# Side-chain swaps in a minibinder against a putative zinc ribbon domain-containing protein

The target is a putative zinc ribbon domain-containing protein.

Target sequence: MDNTQMKFCQSCAMPLESEELQGTNADGSRNGDYCHYCFVNGNFAKEETMEEMIESCVPFVSKGNPWPDEETARKSMLELFPQLKRWKK

Starting binder: GPPEEFSRPMTKRQARRMIRMIRRSNLSEEEKKELIDMVRNGGYSYWSMSLEYLLRIARKKNQ

Computed backbone of the complex, before any changes:
Amino acid sequence: MDNTQMKFCQSCAMPLESEELQGTNADGSRNGDYCHYCFVNGNFAKEETMEEMIESCVPFVSKGNPWPDEETARKSMLELFPQLKRWKK
Amino acid sequence: GPPEEFSRPMTKRQARRMIRMIRRSNLSEEEKKELIDMVRNGGYSYWSMSLEYLLRIARKKNQ
Repeated sequence: MDNTQMKFCQSCAMPLESEELQGTNADGSRNGDYCHYCFVNGNFAKEETMEEMIESCVPFVSKGNPWPDEETARKSMLELFPQLKRWKK
Repeated sequence: GPPEEFSRPMTKRQARRMIRMIRRSNLSEEEKKELIDMVRNGGYSYWSMSLEYLLRIARKKNQ
């Protein structure tokens, strides 16, 4: 159990520090599990696999911080993302 | 394309919240020191720091 109460998008790991960052359900209410880039009107914004999501993210993470290269960033996300709600089996 | 937040550096307010979260975590004092240093000095985005934090939490949970 996380001791900090901060929530993270269960699709892409974005911190959900405010309601404006949260996704939206079909009825327009906020969804506290996902960010507004990933979850809109009750649906995931893109039809994609976990691996496709990770590949789209790699250039933004590996740009010198905190990982030294794209391969390290990809491996790290492949380790983390299966633990997020959207990608769990 | 990817959202602007994916590459945006942390604001001072975001950095303080991240540091508070790290300090309250069950990570070792050594790992906390490393992560706080990254937040203060690294110029990383809020998103990339959350990935690093969550990865360390996940690895600790598995030990």

All structures and binding outcomes here are computed predictions, not laboratory measurements.

## The binder's fourth helix and its neighbors

The first variant combines S25A and Y53F. Binder S25 sits in a loop without a lasting target contact, while Y53, in helix 4, grazes target F8. With both in place, the binder appears to match the start in predicted binding, so neither is kept. F53 rests more fully against target F8, to no evident benefit.

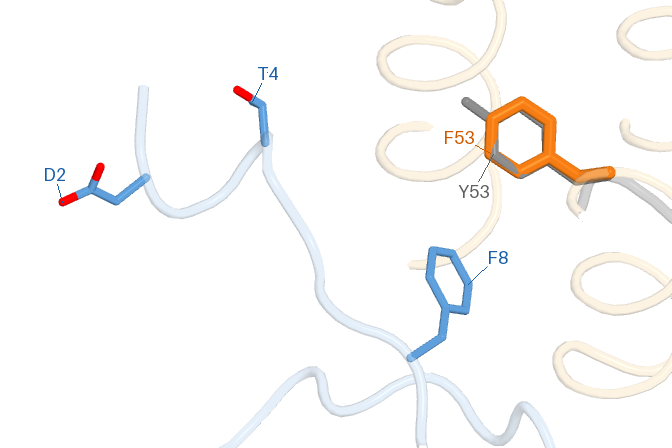
Y53F near target D2, T4 and F8, with the old side chain gray, the new one orange and target residues blue. These views use one predicted model apiece and draw its polar contacts as dashes; the discussion ignores those that don't recur across predictions.

Next come R17V and L55F. In helix 2, R17 touches target M6 and holds target E17 through a salt bridge and a backbone hydrogen bond. In helix 4, L55 lies against target S76 and E79. The pair makes predicted binding weaker and is dropped. V17 retains only target M6, F55 only target S76, and binder Q14 loses its hydrogen bond to target E17. Loosening around either glutamate could explain the result.

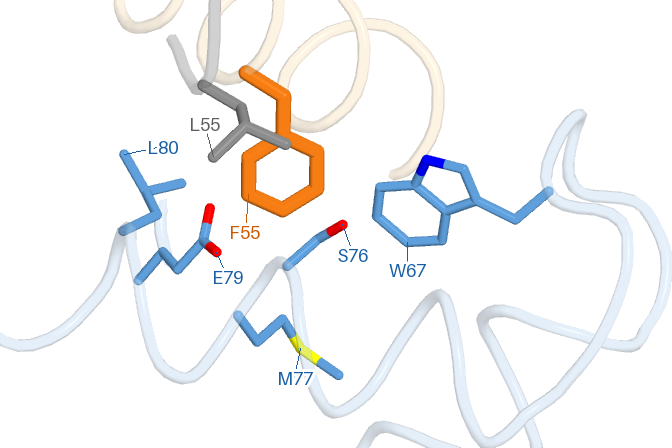
L55F beside target S76, E79 and L80.

L55M and R59K alter that same leucine and the helix 4 arginine that forms a salt bridge with target E79. Together they are predicted to be detrimental and are discarded. M55 touches target S76 and L80, while K59 finds no stable partner. Neither holds target E79, suggesting that positive charge alone cannot replace arginine's reach and broad guanidinium group.

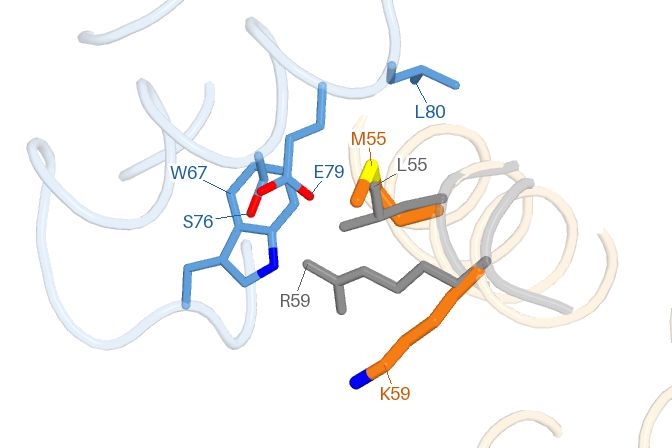
L55M and R59K near target S76, E79 and L80.

M21G removes a helix 2 side chain touching target M6 and F8, while Y46K replaces a helix 4 ring lying on target P15 and E17. The combination is neutral for modelled binding and is set aside. G21 only brushes target M6, but K46 keeps both of tyrosine's partners, reaches target M14 and forms a salt bridge with target E17. Gain and loss may cancel.

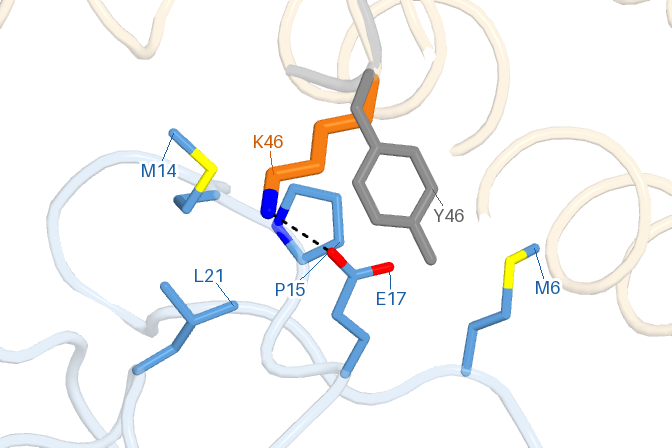
Y46K among target M14, P15 and E17.

P3S changes a helix 1 contact with target Y37, and L54P a helix 4 contact with target F8 and L80. With these swaps, the binder is expected to fall far behind the start, which remains the best design so far. The complex cannot be modelled reliably, so there are no contacts to read. Proline lacks the backbone NH needed within a helix, making L54P the likelier culprit.

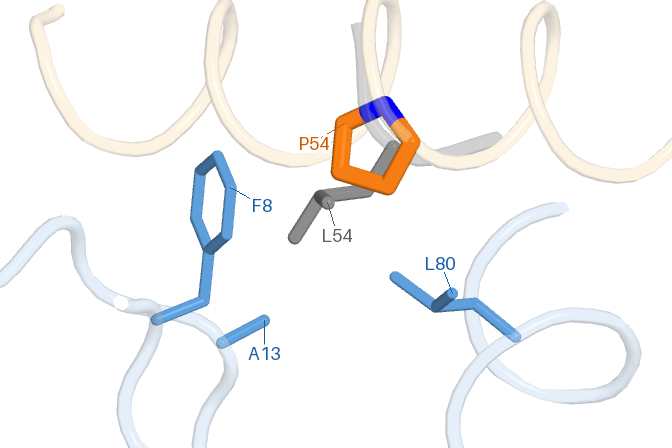
The L54P site with target F8, A13 and L80.

E52D shortens a helix 4 residue touching target P66, while L55E puts an acid where leucine meets target S76 and E79. They weaken computed binding and are not kept. D52 still touches target P66, but E55 sits near the negative charge of target E79, probably causing repulsion. Binder L51 also loses target A13 and V61.

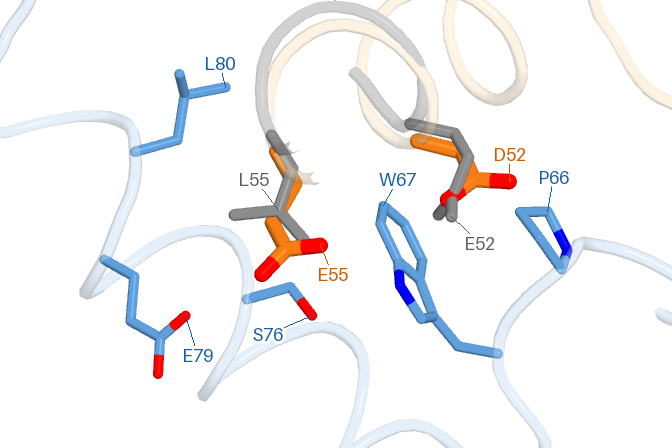
L55E and E52D near target P66, S76 and E79.

E52R reverses the charge beside target P66, and L54F enlarges the residue against target F8 and L80. Applied to this binder, they are predicted to harm binding, so the start stands. R52 shifts to target W67, F54 keeps only target L80, and binder L51 loses target A13 and W67. The bulkier side chains may unseat the helix.

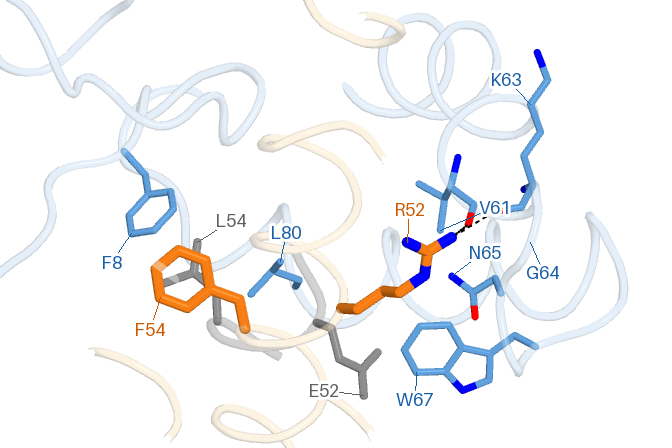
E52R and L54F with target F8, W67 and L80.

## The binder's ends and the target's central loops

P3Y replaces the proline on target Y37, and A58L extends a helix 4 alanine that scarcely reaches target L80 and Q83. The pair is favorable for predicted binding and becomes the best design so far. Y3 lies against target S56, C57 and F60, while binder P2 takes over target Y37. L58 meets target E79, L80 and Q83. Both swaps plausibly bury more surface, though their contributions cannot be separated.

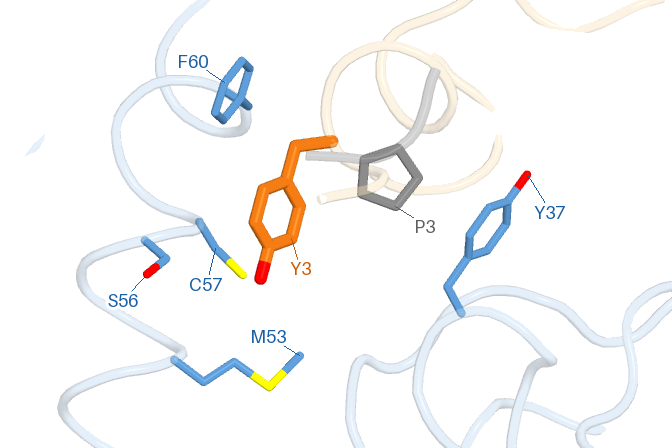
P3Y near target Y37, S56, C57 and F60.

On that background, S50A is paired with R59K. In helix 4, S50 touches target F8 and P15 and hydrogen-bonds to the backbone of target A13, while R59 pairs with target E79. The swaps make modelled binding weaker and are dropped. A50 keeps the packing without the hydrogen bond, and K59 hardly reaches target E79. Both R59K variants lose that salt bridge, which casts suspicion on the lysine.

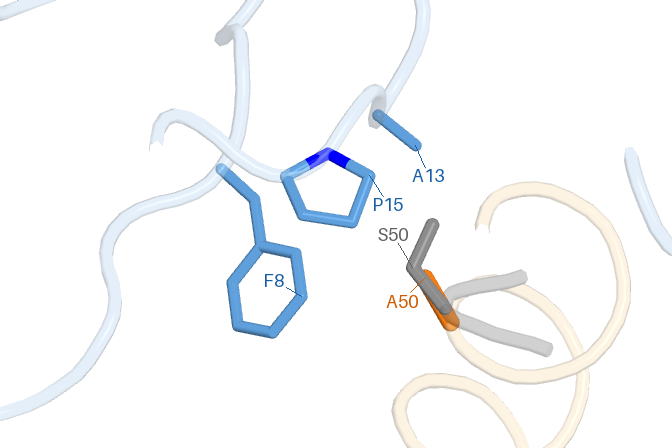
S50A beside target F8, A13 and P15.

Y44F removes the hydroxyl from a loop residue touching target G64, N65 and P66, while S48Q lengthens a helix 4 residue against target N65. With both in place, the binder is predicted to outbind the best design so far, and both carry forward. F44 retains only target N65. Q48 reaches target V61 and hydrogen-bonds to its backbone, while binder Y3 gains target M53. Glutamine's reach may help, but neither swap is tested alone.

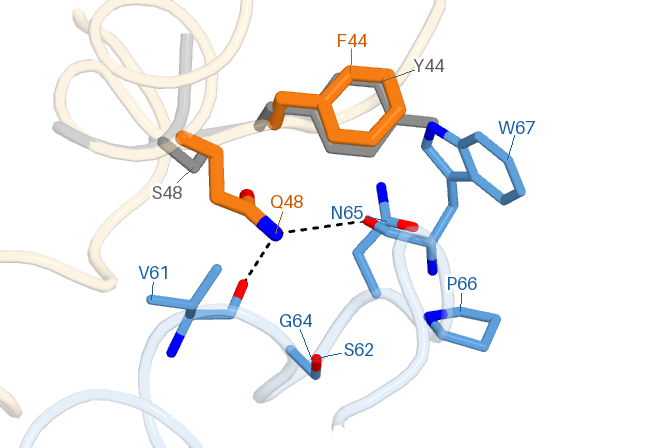
S48Q and Y44F along target V61, G64, N65 and P66.

E5I replaces a helix 1 residue hydrogen-bonded to target Y37, and M21V shortens the methionine on target M6 and F8. Predicted binding is about the same, so neither is adopted. I5 still touches target Y37, and V21 keeps only target M6. The hydrogen bond and methionine's length both seem dispensable.

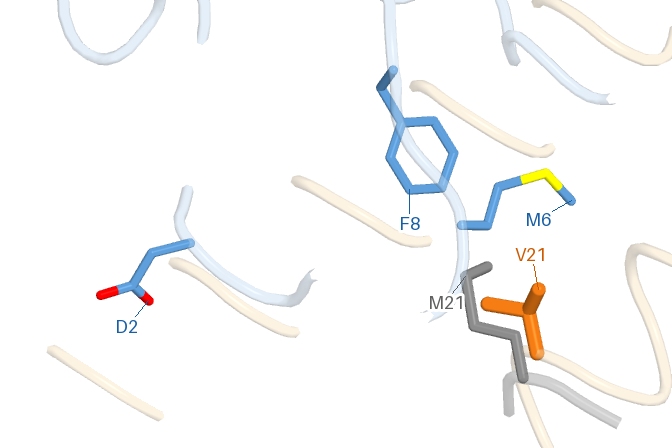
M21V near target D2, M6 and F8.

F44N puts a small amide in place of the ring on target N65, and L51V shortens a helix 4 leucine now touching target V61 and F81. The variant is predicted to be detrimental and is discarded. N44 hydrogen-bonds to the backbone of target N65, while V51 shifts to target W67 and L80. Valine, shorter and less suited to helices, may fit this hydrophobic patch poorly.

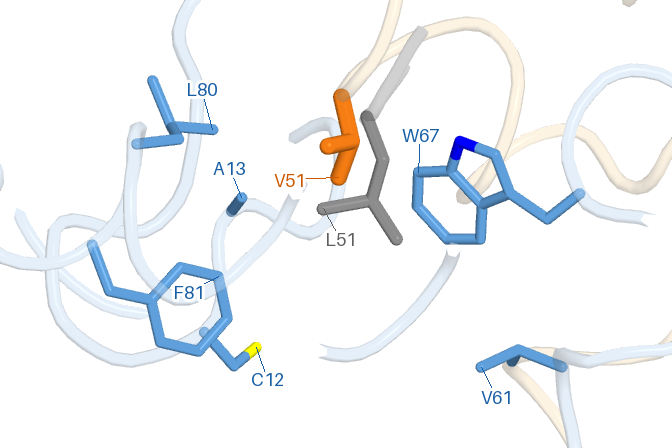
L51V among target V61, W67, L80 and F81.

F44N returns with S50A, changing the ring on target N65 and the serine bonded to target A13. This pairing is favorable for computed binding and becomes the best design so far. N44 only skims target N65 and P66, A50 stays on target F8 and P15, and binder L51 gains target M77, although binder Q48 loses its hydrogen bond. Alanine's preference for helices and nonpolar surroundings may outweigh serine's lost bond. Each swap also appears in an earlier losing variant, which points toward R59K and L51V as the liabilities there.

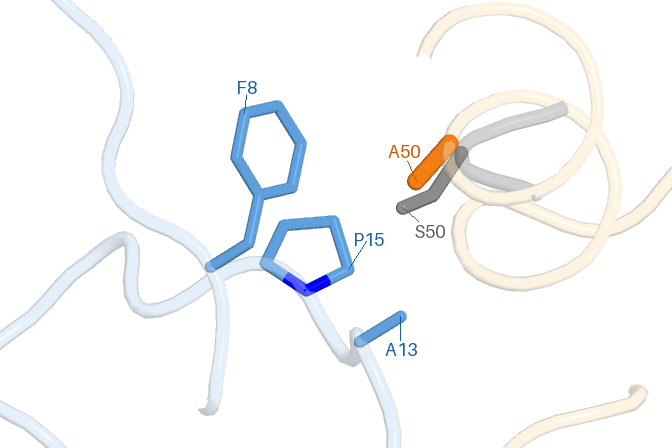
S50A with target F8, A13 and P15.

## The rim and the target's cysteine patch

P2M changes the loop residue on target Y37, and L58K adds charge where leucine meets target E79, L80 and Q83. With these in place, the modelled binder appears to match the best design so far, which stays unchanged. M2 keeps target Y37, while K58 keeps target E79 and Q83 but loses L80. Lysine's long hydrocarbon stem may partly stand in for leucine.

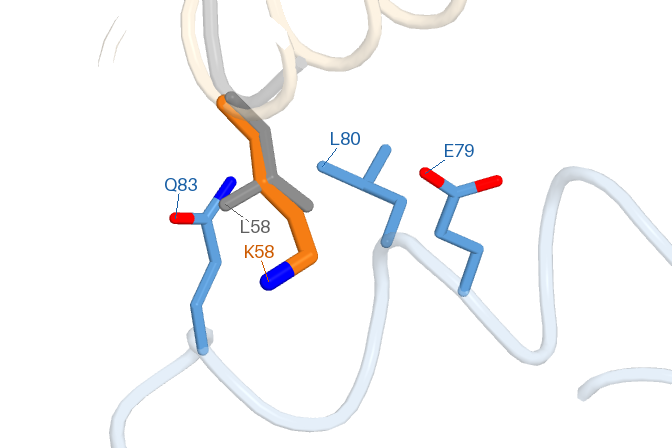
L58K beside target E79, L80 and Q83.

M38D replaces a helix 3 contact with target P66. Its partner, W47M, replaces a helix 4 tryptophan that touches target M14, C57 and V61 and hydrogen-bonds to the backbone of target C12. They make predicted binding much weaker and are rejected. D38 hydrogen-bonds to target N65, M47 touches only target A13 and M14, and binder L51 loses target A13 and M77. Losing the indole's broad face and NH donor is the likely cause, though M38D may contribute.

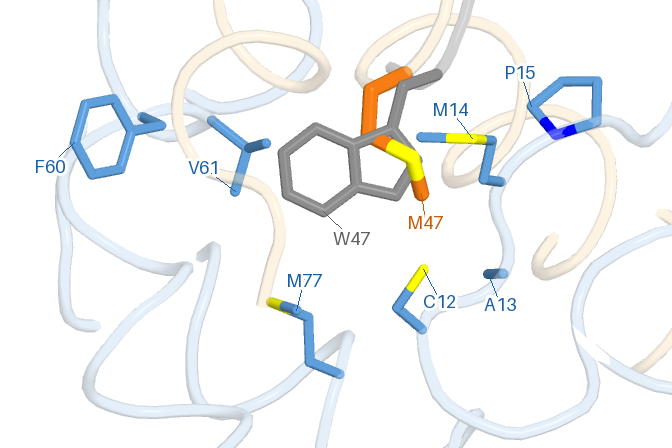
W47M near target C12, A13, M14 and V61.

F6Y adds a hydroxyl to the helix 1 ring on target C12, M14 and Y37, while R17H replaces the arginine paired with target E17. They are predicted to be neutral and are not retained. Y6 trades target C12 for C35, and binder H17 and Y46 both hydrogen-bond to target E17. That glutamate seems to accept polar partners without needing a salt bridge.

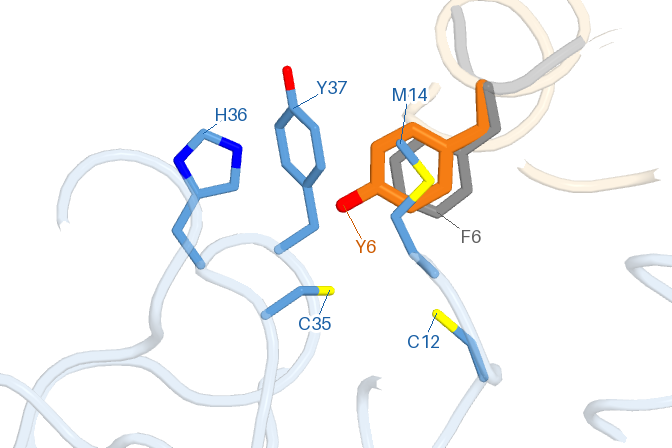
F6Y among target C12, M14, C35 and Y37.

Y3F removes the hydroxyl from the ring on target S56, C57 and F60, and R24K alters a helix 2 salt bridge with target D2. The pair is neutral for expected binding and is left out. F3 keeps those contacts and adds target M53, while K24 has no lasting partner. The ring probably matters more than its hydroxyl, and this salt bridge looks optional.

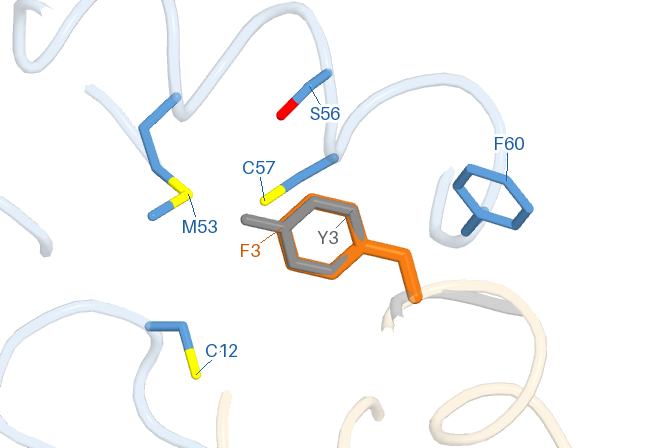
Y3F near target M53, S56, C57 and F60.

## The whole interface

The best design overall carries P3Y, Y44N, S48Q, S50A and A58L, and is predicted to bind far better than the start, with a confidently modelled interface.

Final binder: GPYEEFSRPMTKRQARRMIRMIRRSNLSEEEKKELIDMVRNGGNSYWQMALEYLLRILRKKNQ

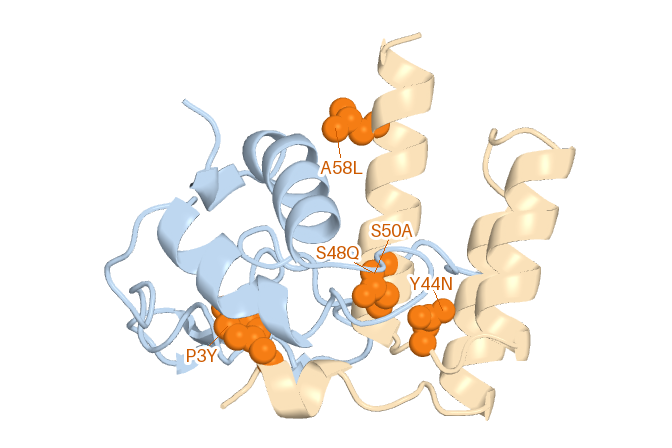
The final complex, with the target pale blue, the binder pale orange and side chains that differ from the start as orange spheres.

Because every variant pairs two swaps, preferences at single positions remain inferences. The predictions favor a hydrophobic face on binder helix 4: tryptophan at 47 against target C12, M14, C57 and V61, leucines at 51, 54 and 55, and arginine at 59 for target E79. They also favor an aromatic ring at binder position 3 by target F60, glutamine at 48, alanine at 50 and something longer than alanine at 58. Target E17 seems best served by polar partners, while binder positions 2, 5, 21 and 24 tolerate change.

The predictions argue against proline within helix 4, shrinking binder W47 or L51, replacing L54 or L55 with a ring, placing an acid beside target E79, and treating lysine as interchangeable with binder R59.